Student: The target is a YCII-related domain-containing protein from Croceicoccus, possibly just one domain of it: MFILDITYTAPTERMDELLPDHVAWLEKGRDAGRFVAWGRKVPRTGGMVFAVGVRVEIEAEAQRDPFVANGAASVTVIEFDAKFAAEGLEALRR

The starting binder is a nanobody, numbered sequentially along its chain rather than by an antibody scheme: QVQLVESGGGLVQPGRSLRLSCAASGYTVSDDWSAWYRQAPGKQRELVASISSSGYTYYADSVKGRFTISRDNGKNTVYLQMNSLKPEDTAVYYCNVDWGVYWGQGTQVTVSS

Modelled complex:
């Protein structure tokens, strides 16, 4: 399991301009079985994407995020070895 | 609890106009991204138009110049003005807010002569 820890480095207006492309990237990753959850940080300083796969491929995919590719955010790929997941959250252990 | 109620769909002839409304409760439409999606029979749901919290708008290529998304914050409502309607615009139209978290029930738009 990987967490794409995304931090905004551009103003809100710029993030809003890129948002439709970012959402399309998220949806493509979900439909491919690559992304299993995502959300926005509170306060609105970035987001997190929960991903399954191999590190080198997830790192490459993180760089394809339109936020990152357009220089509007930075991303850190965190590998997470889930030792426990509650019933209904088994995807976290992938 | 969030509810989204779409209205304004119907049967119209090609070249006519419709205005869809999405009235929200339990969620403030100006707080984040709102969108209209559509799904035709046998097709995947597709993004048609979106409006950000700052008012930035996006349109799919198939509807650019014909459709306009707007927001009335006083009525907590998102609109889709659909002009020059074509048979290929026939679909169920869904309101979506908060990045796919909340969906309306859908409103049918049928464009046929």
């Amino acid at each position: 399991m990987f967490i794409l820890d995304i931090t905004y480095t551009a103003p809100t207006e710029r993030m809003d301009e890129l948002l439709p492309d970012h959402v399309a990237w998220l949806e493509k990753g979900r439909d491919a079985g690559r992304f299993v959850a995502w959300g926005r940080k509170v306060p609105r300083t970035g987001g997190m994407v929960f991903a399954v796969g191999v590190r080198v491929e997830i790192e490459a995919e993180a760089q394809r995020d339109p936020f990152v590719a357009n220089g509007a955010a930075s991303v850190t790929v965190i590998e997470f070895d889930a030792k426990f997941a509650a019933e209904g959250l088994e995807a976290l252990r992938r | 609890q969030v509810q989204l109620v779409e209205s304004g769909g119907g049967l119209v002839q090609p070249g006519r106009s419709l205005r869809l409304s999405c009235a929200a409760s339990g969620y403030t439409v100006s707080d984040d991204w709102s969108a209209w999606y559509r799904q035709a029979p046998g097709k995947q749901r597709e993004l048609v138009a979106s409006i950000s919290s700052s008012g930035y708008t996006y349109y799919a290529d198939s509807v650019k110049g014909r459709f306009t998304i707007s927001r009335d914050n006083g009525k907590n409502t998102v609109y889709l003005q659909m002009n020059s309607l074509k048979p290929e615009d026939t679909a169920v139209y869904y309101c979506n807010v908060d990045w796919g978290v909340y969906w309306g029930q859908g409103t049918q738009v049928t464009v046929s002569s």

How does it sit on the target?

Tutor: It has no reliably predicted position. All structures and outcomes here come from computer prediction, with nothing measured in a lab. Each candidate is compared with the parent sequence, the best design up to that point.

Student: What happens to binding with Ser54Arg, Tyr56Leu and Tyr58Glu in CDR2?

Tutor: Predicted binding deteriorates, so the parent sequence stays. Neither version docks convincingly, leaving no contacts to explain why.

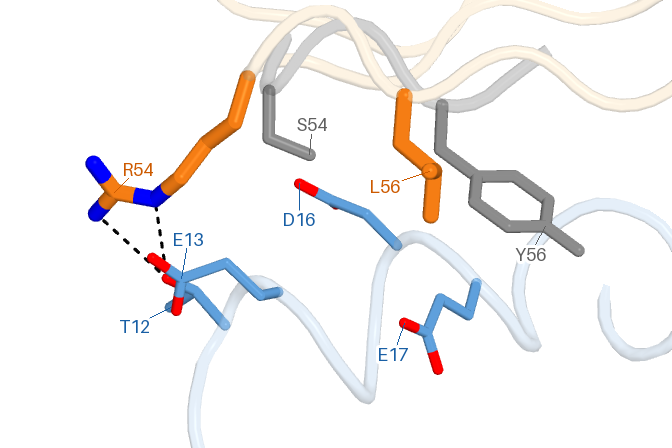
Ser54Arg and Tyr56Leu near target Asp16 and Glu17, with old side chains gray, new ones orange and target residues blue. Dashes in these pictures mark polar contacts in a single prediction; the text counts only contacts that most of the models share.

Student: How would you classify the effect of Ser52Ala, Ser53Glu and Tyr58Trp, also in CDR2?

Tutor: Predicted binding increases, and this becomes the parent sequence. A defined pose appears: Ala52 rests against target Asp16, Glu53 forms a salt bridge with target Arg44, and Trp58 lies against target Pro20. Opposite charges attract and aromatic rings suit proline, so several substitutions may contribute.

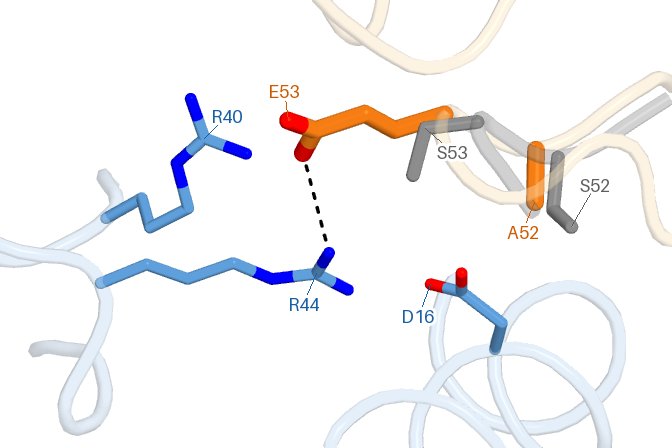
Ser53Glu and Ser52Ala with target Asp16, Arg40 and Arg44.

Student: Weaker or stronger with Ala52Ser, Glu53Asp and Trp58Tyr?

Tutor: Weaker, by prediction. The pose that supported those contacts becomes uncertain. Aspartate keeps the charge but may be too short for target Arg44, though the two reversions could equally be responsible.

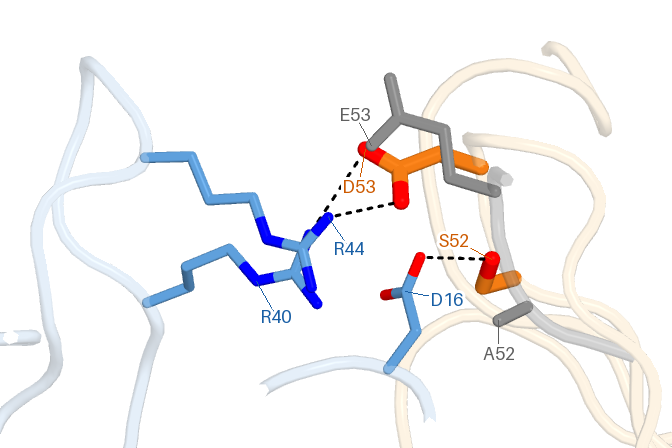
Glu53Asp and Ala52Ser with target Asp16, Arg40 and Arg44.

Student: Do Asp32Gly in CDR1, Ala52Gly and Ser54Ile bring stronger binding?

Tutor: No, modelled binding weakens sharply, with no dependable pose. In the parent sequence, Asp32 pairs with target Arg40, while Ala52 touches target Asp16 and Ser54 hydrogen-bonds to it. Glycine has no charge and isoleucine no hydroxyl to replace those side-chain bonds.

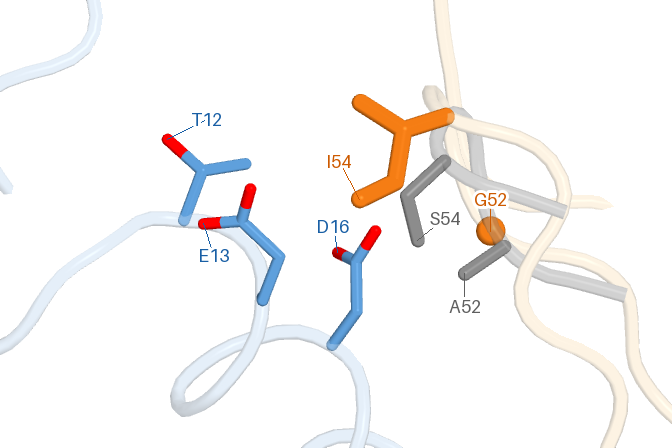
Ser54Ile and Ala52Gly near target Glu13 and Asp16.

Student: Is the candidate with Ser50Met in CDR2, plus Trp99Glu and Val101Leu in CDR3, a stronger binder?

Tutor: Yes, it is predicted to be stronger and becomes the parent sequence. Trp99 lay against target Leu19, His22, Val23 and Leu26; Glu99 keeps Leu19 and Val23 and adds a salt bridge to target Arg40. Met50 packs against target Pro20, which serine only grazed, and binder Trp33 now reaches it too. Leu101 makes no lasting contact, and Ser54 loses a backbone hydrogen bond. The new charge pair may help, but it isn't tested alone.

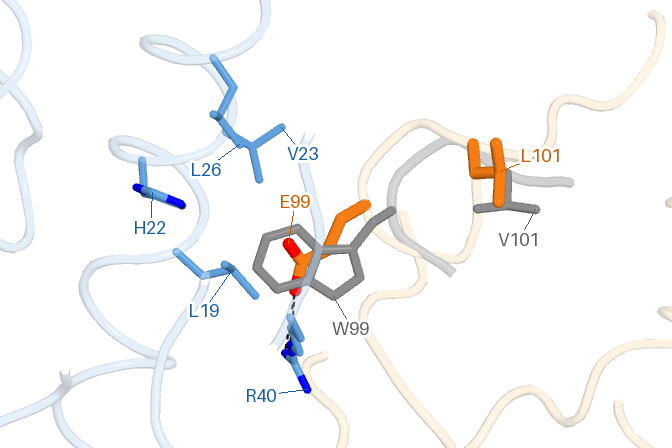
Trp99Glu and Val101Leu with target Leu19, His22, Val23, Leu26 and Arg40.

Student: What happens with Asp32Trp, Trp33Phe and Glu99Val?

Tutor: Binding probably deteriorates greatly, and the model cannot place the binder. Two of the acids paired with target Arg40 disappear, and the ring covering target Leu19, Pro20 and Val23 shrinks. Both charge pairing and hydrophobic contact plausibly suffer.

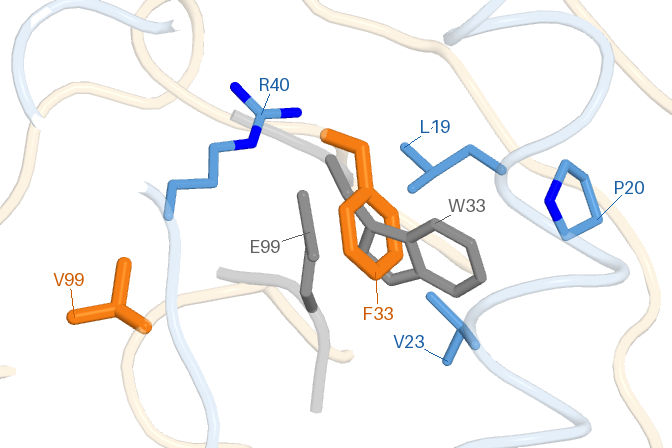
Glu99Val and Trp33Phe, laid onto the parent sequence's pose, with target Leu19, Pro20, Val23 and Arg40.

Student: How would you classify Trp33Val, Ala52Ser and Tyr56His?

Tutor: As a large predicted decrease. Val33 only brushes target Leu19, and Ser52 scarcely meets target Asp16. Tyr56 lay across target Asp16 and Glu17; His56 contacts only Glu17, hydrogen-bonding to its backbone. Binder Ser54 also loses its bond to Asp16. Gains elsewhere, such as binder Tyr37 against target Glu27, apparently cannot compensate.

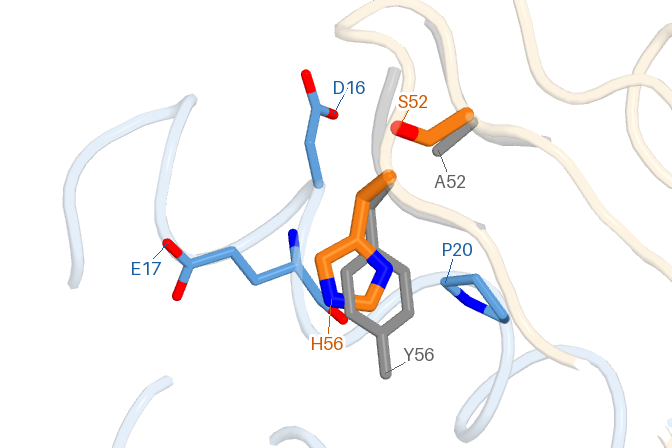
Tyr56His and Ala52Ser with target Asp16, Glu17 and Pro20, the old binder laid onto the new pose.

Student: Weaker or stronger with Met50Ser, Trp58Tyr and Glu99Met?

Tutor: Neither: predicted binding is about level, and the parent sequence stays. Ser50 hardly reaches target Pro20, but Tyr58 still lies against it. Met99 trades the salt bridge for packing against target Arg40 and makes a backbone hydrogen bond to target Trp38. That suggests position 99 can manage without a charge.

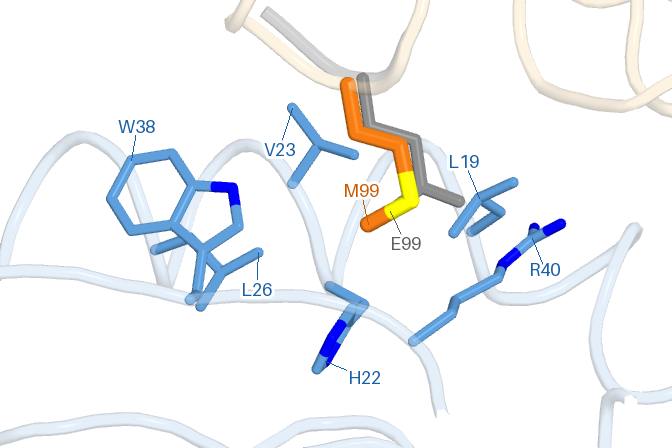
Glu99Met with target Leu19, Val23, Trp38 and Arg40.

Student: Do Ala52Ser, Glu53Ser and Trp58Tyr strengthen binding?

Tutor: No, binding is expected to weaken severely, and the pose is no longer trustworthy. Glu53 bridged target Arg40 and Arg44, which neutral serine cannot do. Since Tyr58 was just tolerated, suspicion falls more on positions 52 and 53.

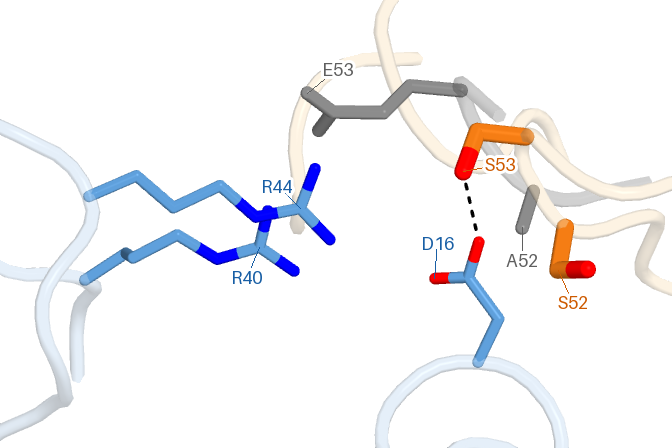
Glu53Ser and Ala52Ser with target Asp16, Arg40 and Arg44.

Student: Is the candidate with Ser34Asn in CDR1, Met50Ser and Asp98Gly in CDR3 stronger?

Tutor: Yes, much stronger in the prediction, and it becomes the parent sequence. The contacts don't explain so large a gain. Positions 34 and 98 have no steady target contact before or after, and Ser50 only grazes target Pro20. The binder's framework Tyr37 gains packing against target Glu27, while Trp33 loses target Pro20 and Glu99 loses target Leu19. A change in loop shape is one possibility.

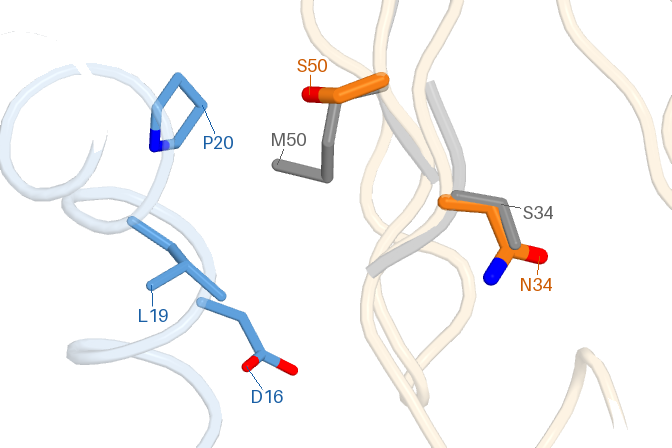
Met50Ser and Ser34Asn with target Asp16, Leu19 and Pro20.

Student: What happens with Glu53Asp, Tyr56Asp and Trp58Glu?

Tutor: Binding probably deteriorates badly, with no settled pose. Acids replace the rings that lay against target Asp16, Glu17 and Pro20. Binder Glu53 already sits close to Asp16, so more negative charge here likely adds repulsion as packing is lost.

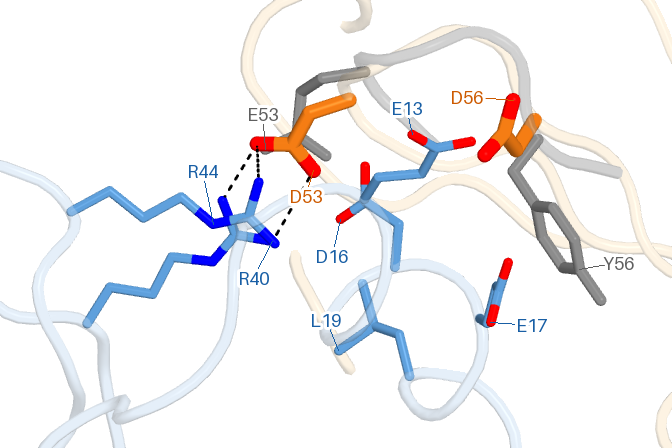
Glu53Asp and Tyr56Asp with target Asp16, Glu17, Arg40 and Arg44.

Student: How would you classify Ala52Phe, Glu53Gly and Trp58Phe?

Tutor: A steep predicted decrease, without a credible pose. Phenylalanine may crowd target Asp16 where alanine fitted, and it offers target Pro20 less surface than tryptophan. Glycine gives up the bridges to target Arg40 and Arg44.

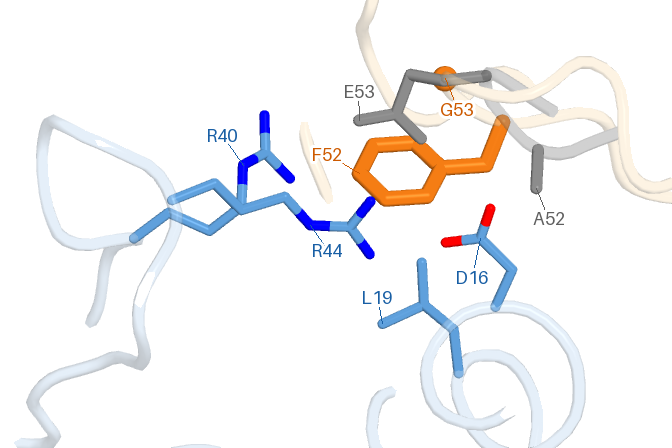
Ala52Phe and Glu53Gly with target Asp16, Arg40 and Arg44.

Student: Weaker or stronger with Asp32Asn, Ser50Thr and Ser54Gly?

Tutor: Much weaker, as computed. Asn32 resembles aspartate but lacks its charge, and loses contact with target Arg40. Gly54 drops the hydrogen bond to target Asp16, while Thr50 skims target Pro20 just as serine did. The lost polar bonds are the likelier causes.

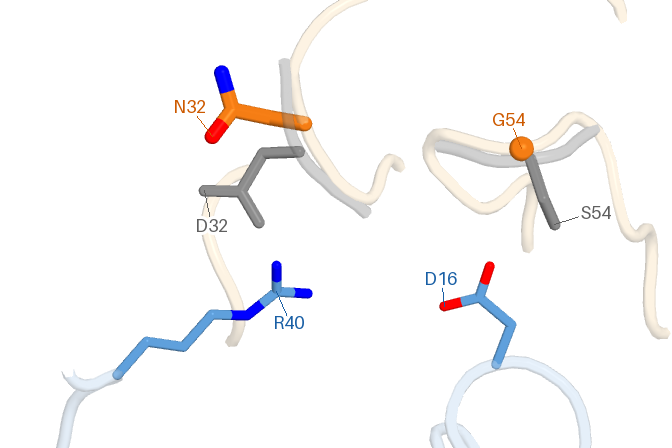
Ser54Gly and Asp32Asn with target Asp16 and Arg40.

Student: Do Asp32Gly, Trp33Met and Trp58Val bring stronger binding?

Tutor: No, predicted binding weakens greatly, and the pose shifts. Met33 and Val58 still pack against the target helix around Pro20, and new hydrogen bonds form elsewhere. But Gly32 loses target Arg40 and binder Tyr37 leaves target Glu27. The new contacts seem poor replacements.

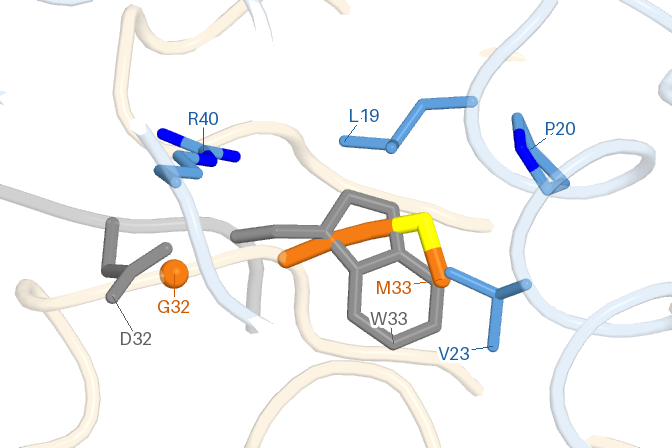
Trp33Met and Asp32Gly with target Leu19, Pro20, Val23 and Arg40.

Student: Is the candidate with Tyr56Ser, Trp58Val and Glu99Gly stronger?

Tutor: No, it is predicted to be far weaker, and its placement is uncertain. Smaller residues replace the rings covering target Asp16, Glu17 and Pro20, and the glutamate reaching target Val23 and Arg40. Probably too little contact surface remains.

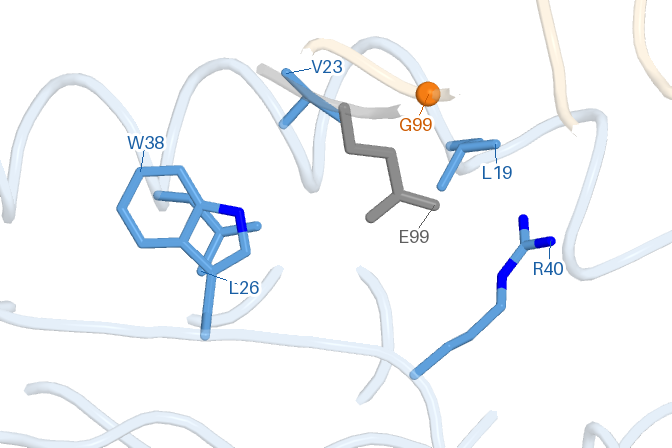
Glu99Gly with target Val23, Trp38 and Arg40.

Student: What happens with Asp32Glu, Ser50Lys and Tyr56Ile?

Tutor: Binding probably deteriorates sharply, and no clear pose emerges. Glu32 keeps the charge facing target Arg40 but changes its reach. Lysine puts a long, charged chain near target Pro20, and isoleucine removes the flat ring over target Asp16 and Glu17. Any could be responsible.

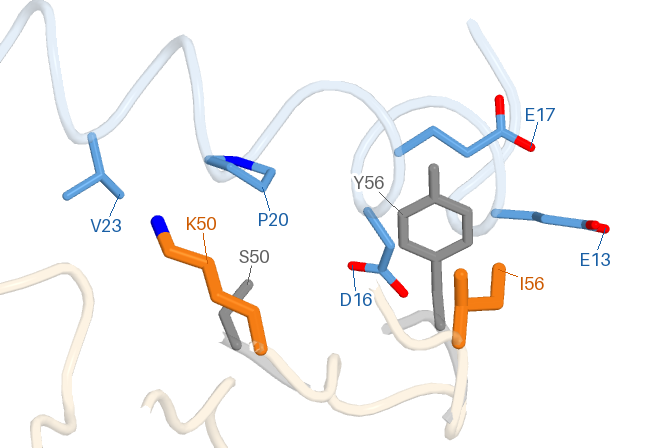
Ser50Lys and Tyr56Ile with target Asp16, Glu17 and Pro20.

Student: How would you classify Ser50Phe, Tyr56His and Glu99Ile?

Tutor: As a large decrease in modelled binding. Phe50 gains packing against target Leu19 and Pro20, and His56 retains target Asp16 and Glu17. Ile99 keeps target Val23 and the backbone bond to target Trp38, but loses Arg40, and binder Tyr37 packs against target Glu27 no longer. Unlike methionine earlier, isoleucine offers Arg40 no substitute contact, which may matter.

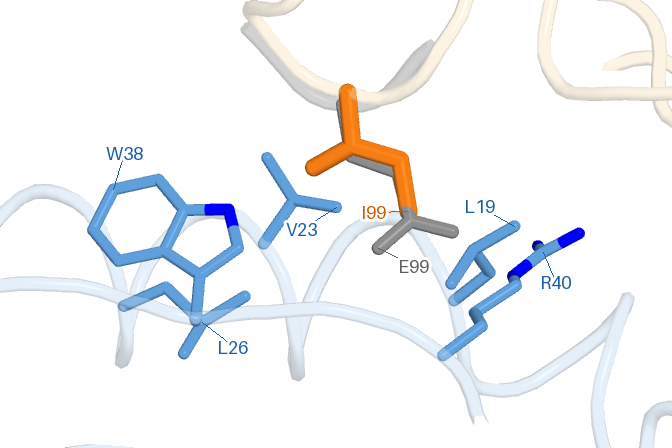
Glu99Ile with target Val23, Trp38 and Arg40.

Student: Weaker or stronger with Ser50His, Tyr56Phe and Glu99Arg?

Tutor: Far weaker by prediction, with no reliable docking. Arg99 puts a positive charge where glutamate paired with target Arg40, so repulsion is plausible. Extra bulk near target Pro20 and the missing hydroxyl at binder position 56 may also contribute.

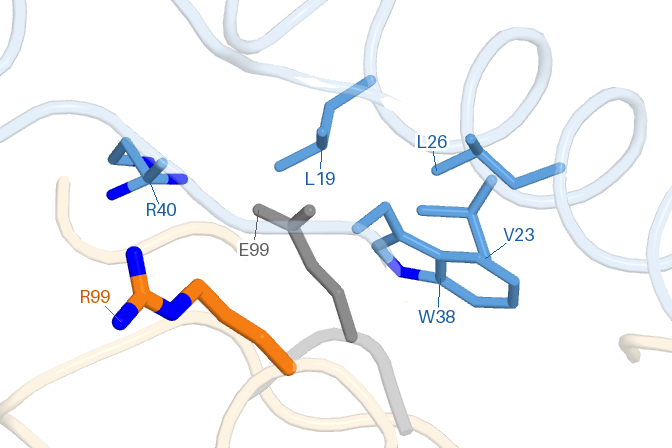
Glu99Arg with target Val23, Trp38 and Arg40.

Student: Do Trp33Ile, Ala52Arg and Ser54Ile bring stronger binding?

Tutor: No, expected binding weakens greatly, and the binder finds no convincing position. The ring against target Leu19 and Val23 is gone, as is the hydroxyl bonded to target Asp16. Arginine could pair with Asp16, but may be too large for alanine's place.

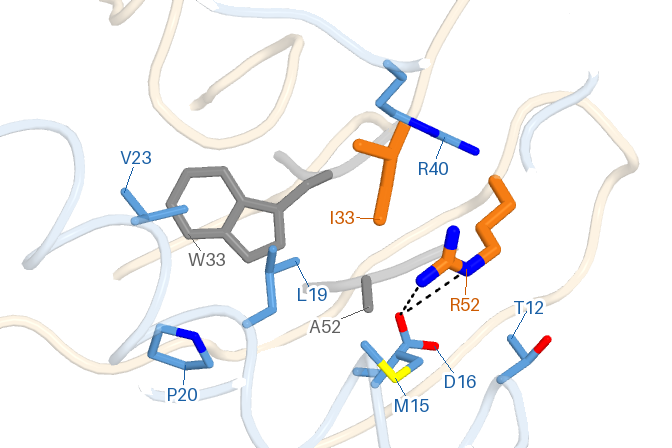
Trp33Ile and Ala52Arg with target Asp16, Leu19, Val23 and Arg40.

Student: Which design is best overall?

Tutor: The one carrying Ser34Asn, Ser52Ala, Ser53Glu, Tyr58Trp, Asp98Gly, Trp99Glu and Val101Leu, with position 50 back at serine. It has a confidently modelled interface and is predicted to bind far better than the start.

Its sequence is: QVQLVESGGGLVQPGRSLRLSCAASGYTVSDDWNAWYRQAPGKQRELVASIAESGYTWYADSVKGRFTISRDNGKNTVYLQMNSLKPEDTAVYYCNVGEGLYWGQGTQVTVSS

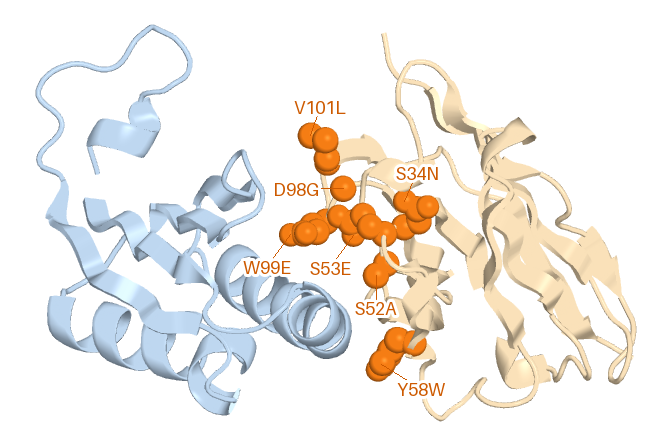
The final complex, target pale blue and binder pale orange, with side chains that differ from the start as orange spheres.

Student: So what does this target want from a binder?

Tutor: The predictions favor acids facing its Arg40 and Arg44, supplied by binder Asp32, Glu53 and Glu99. Position 99 is somewhat flexible, since a candidate with methionine held level. Along the target helix, they favor aromatic side chains: Trp33 against Leu19 and Val23, tryptophan or perhaps tyrosine at 58 against Pro20, Tyr56 across Asp16 and Glu17, and Tyr37 against and hydrogen-bonded to Glu27. Beside target Asp16, they favor small Ala52 and the hydroxyl of Ser54. Binder Asn34, Ser50 and Gly98 are worth keeping together despite little direct contact.

They disfavor removing the acids at binder positions 32 and 53, placing a positive charge at 99, adding acids at 56 and 58, putting bulk at 52, or replacing the aromatic rings with small side chains. Because substitutions always came in groups, each single-position preference remains an inference.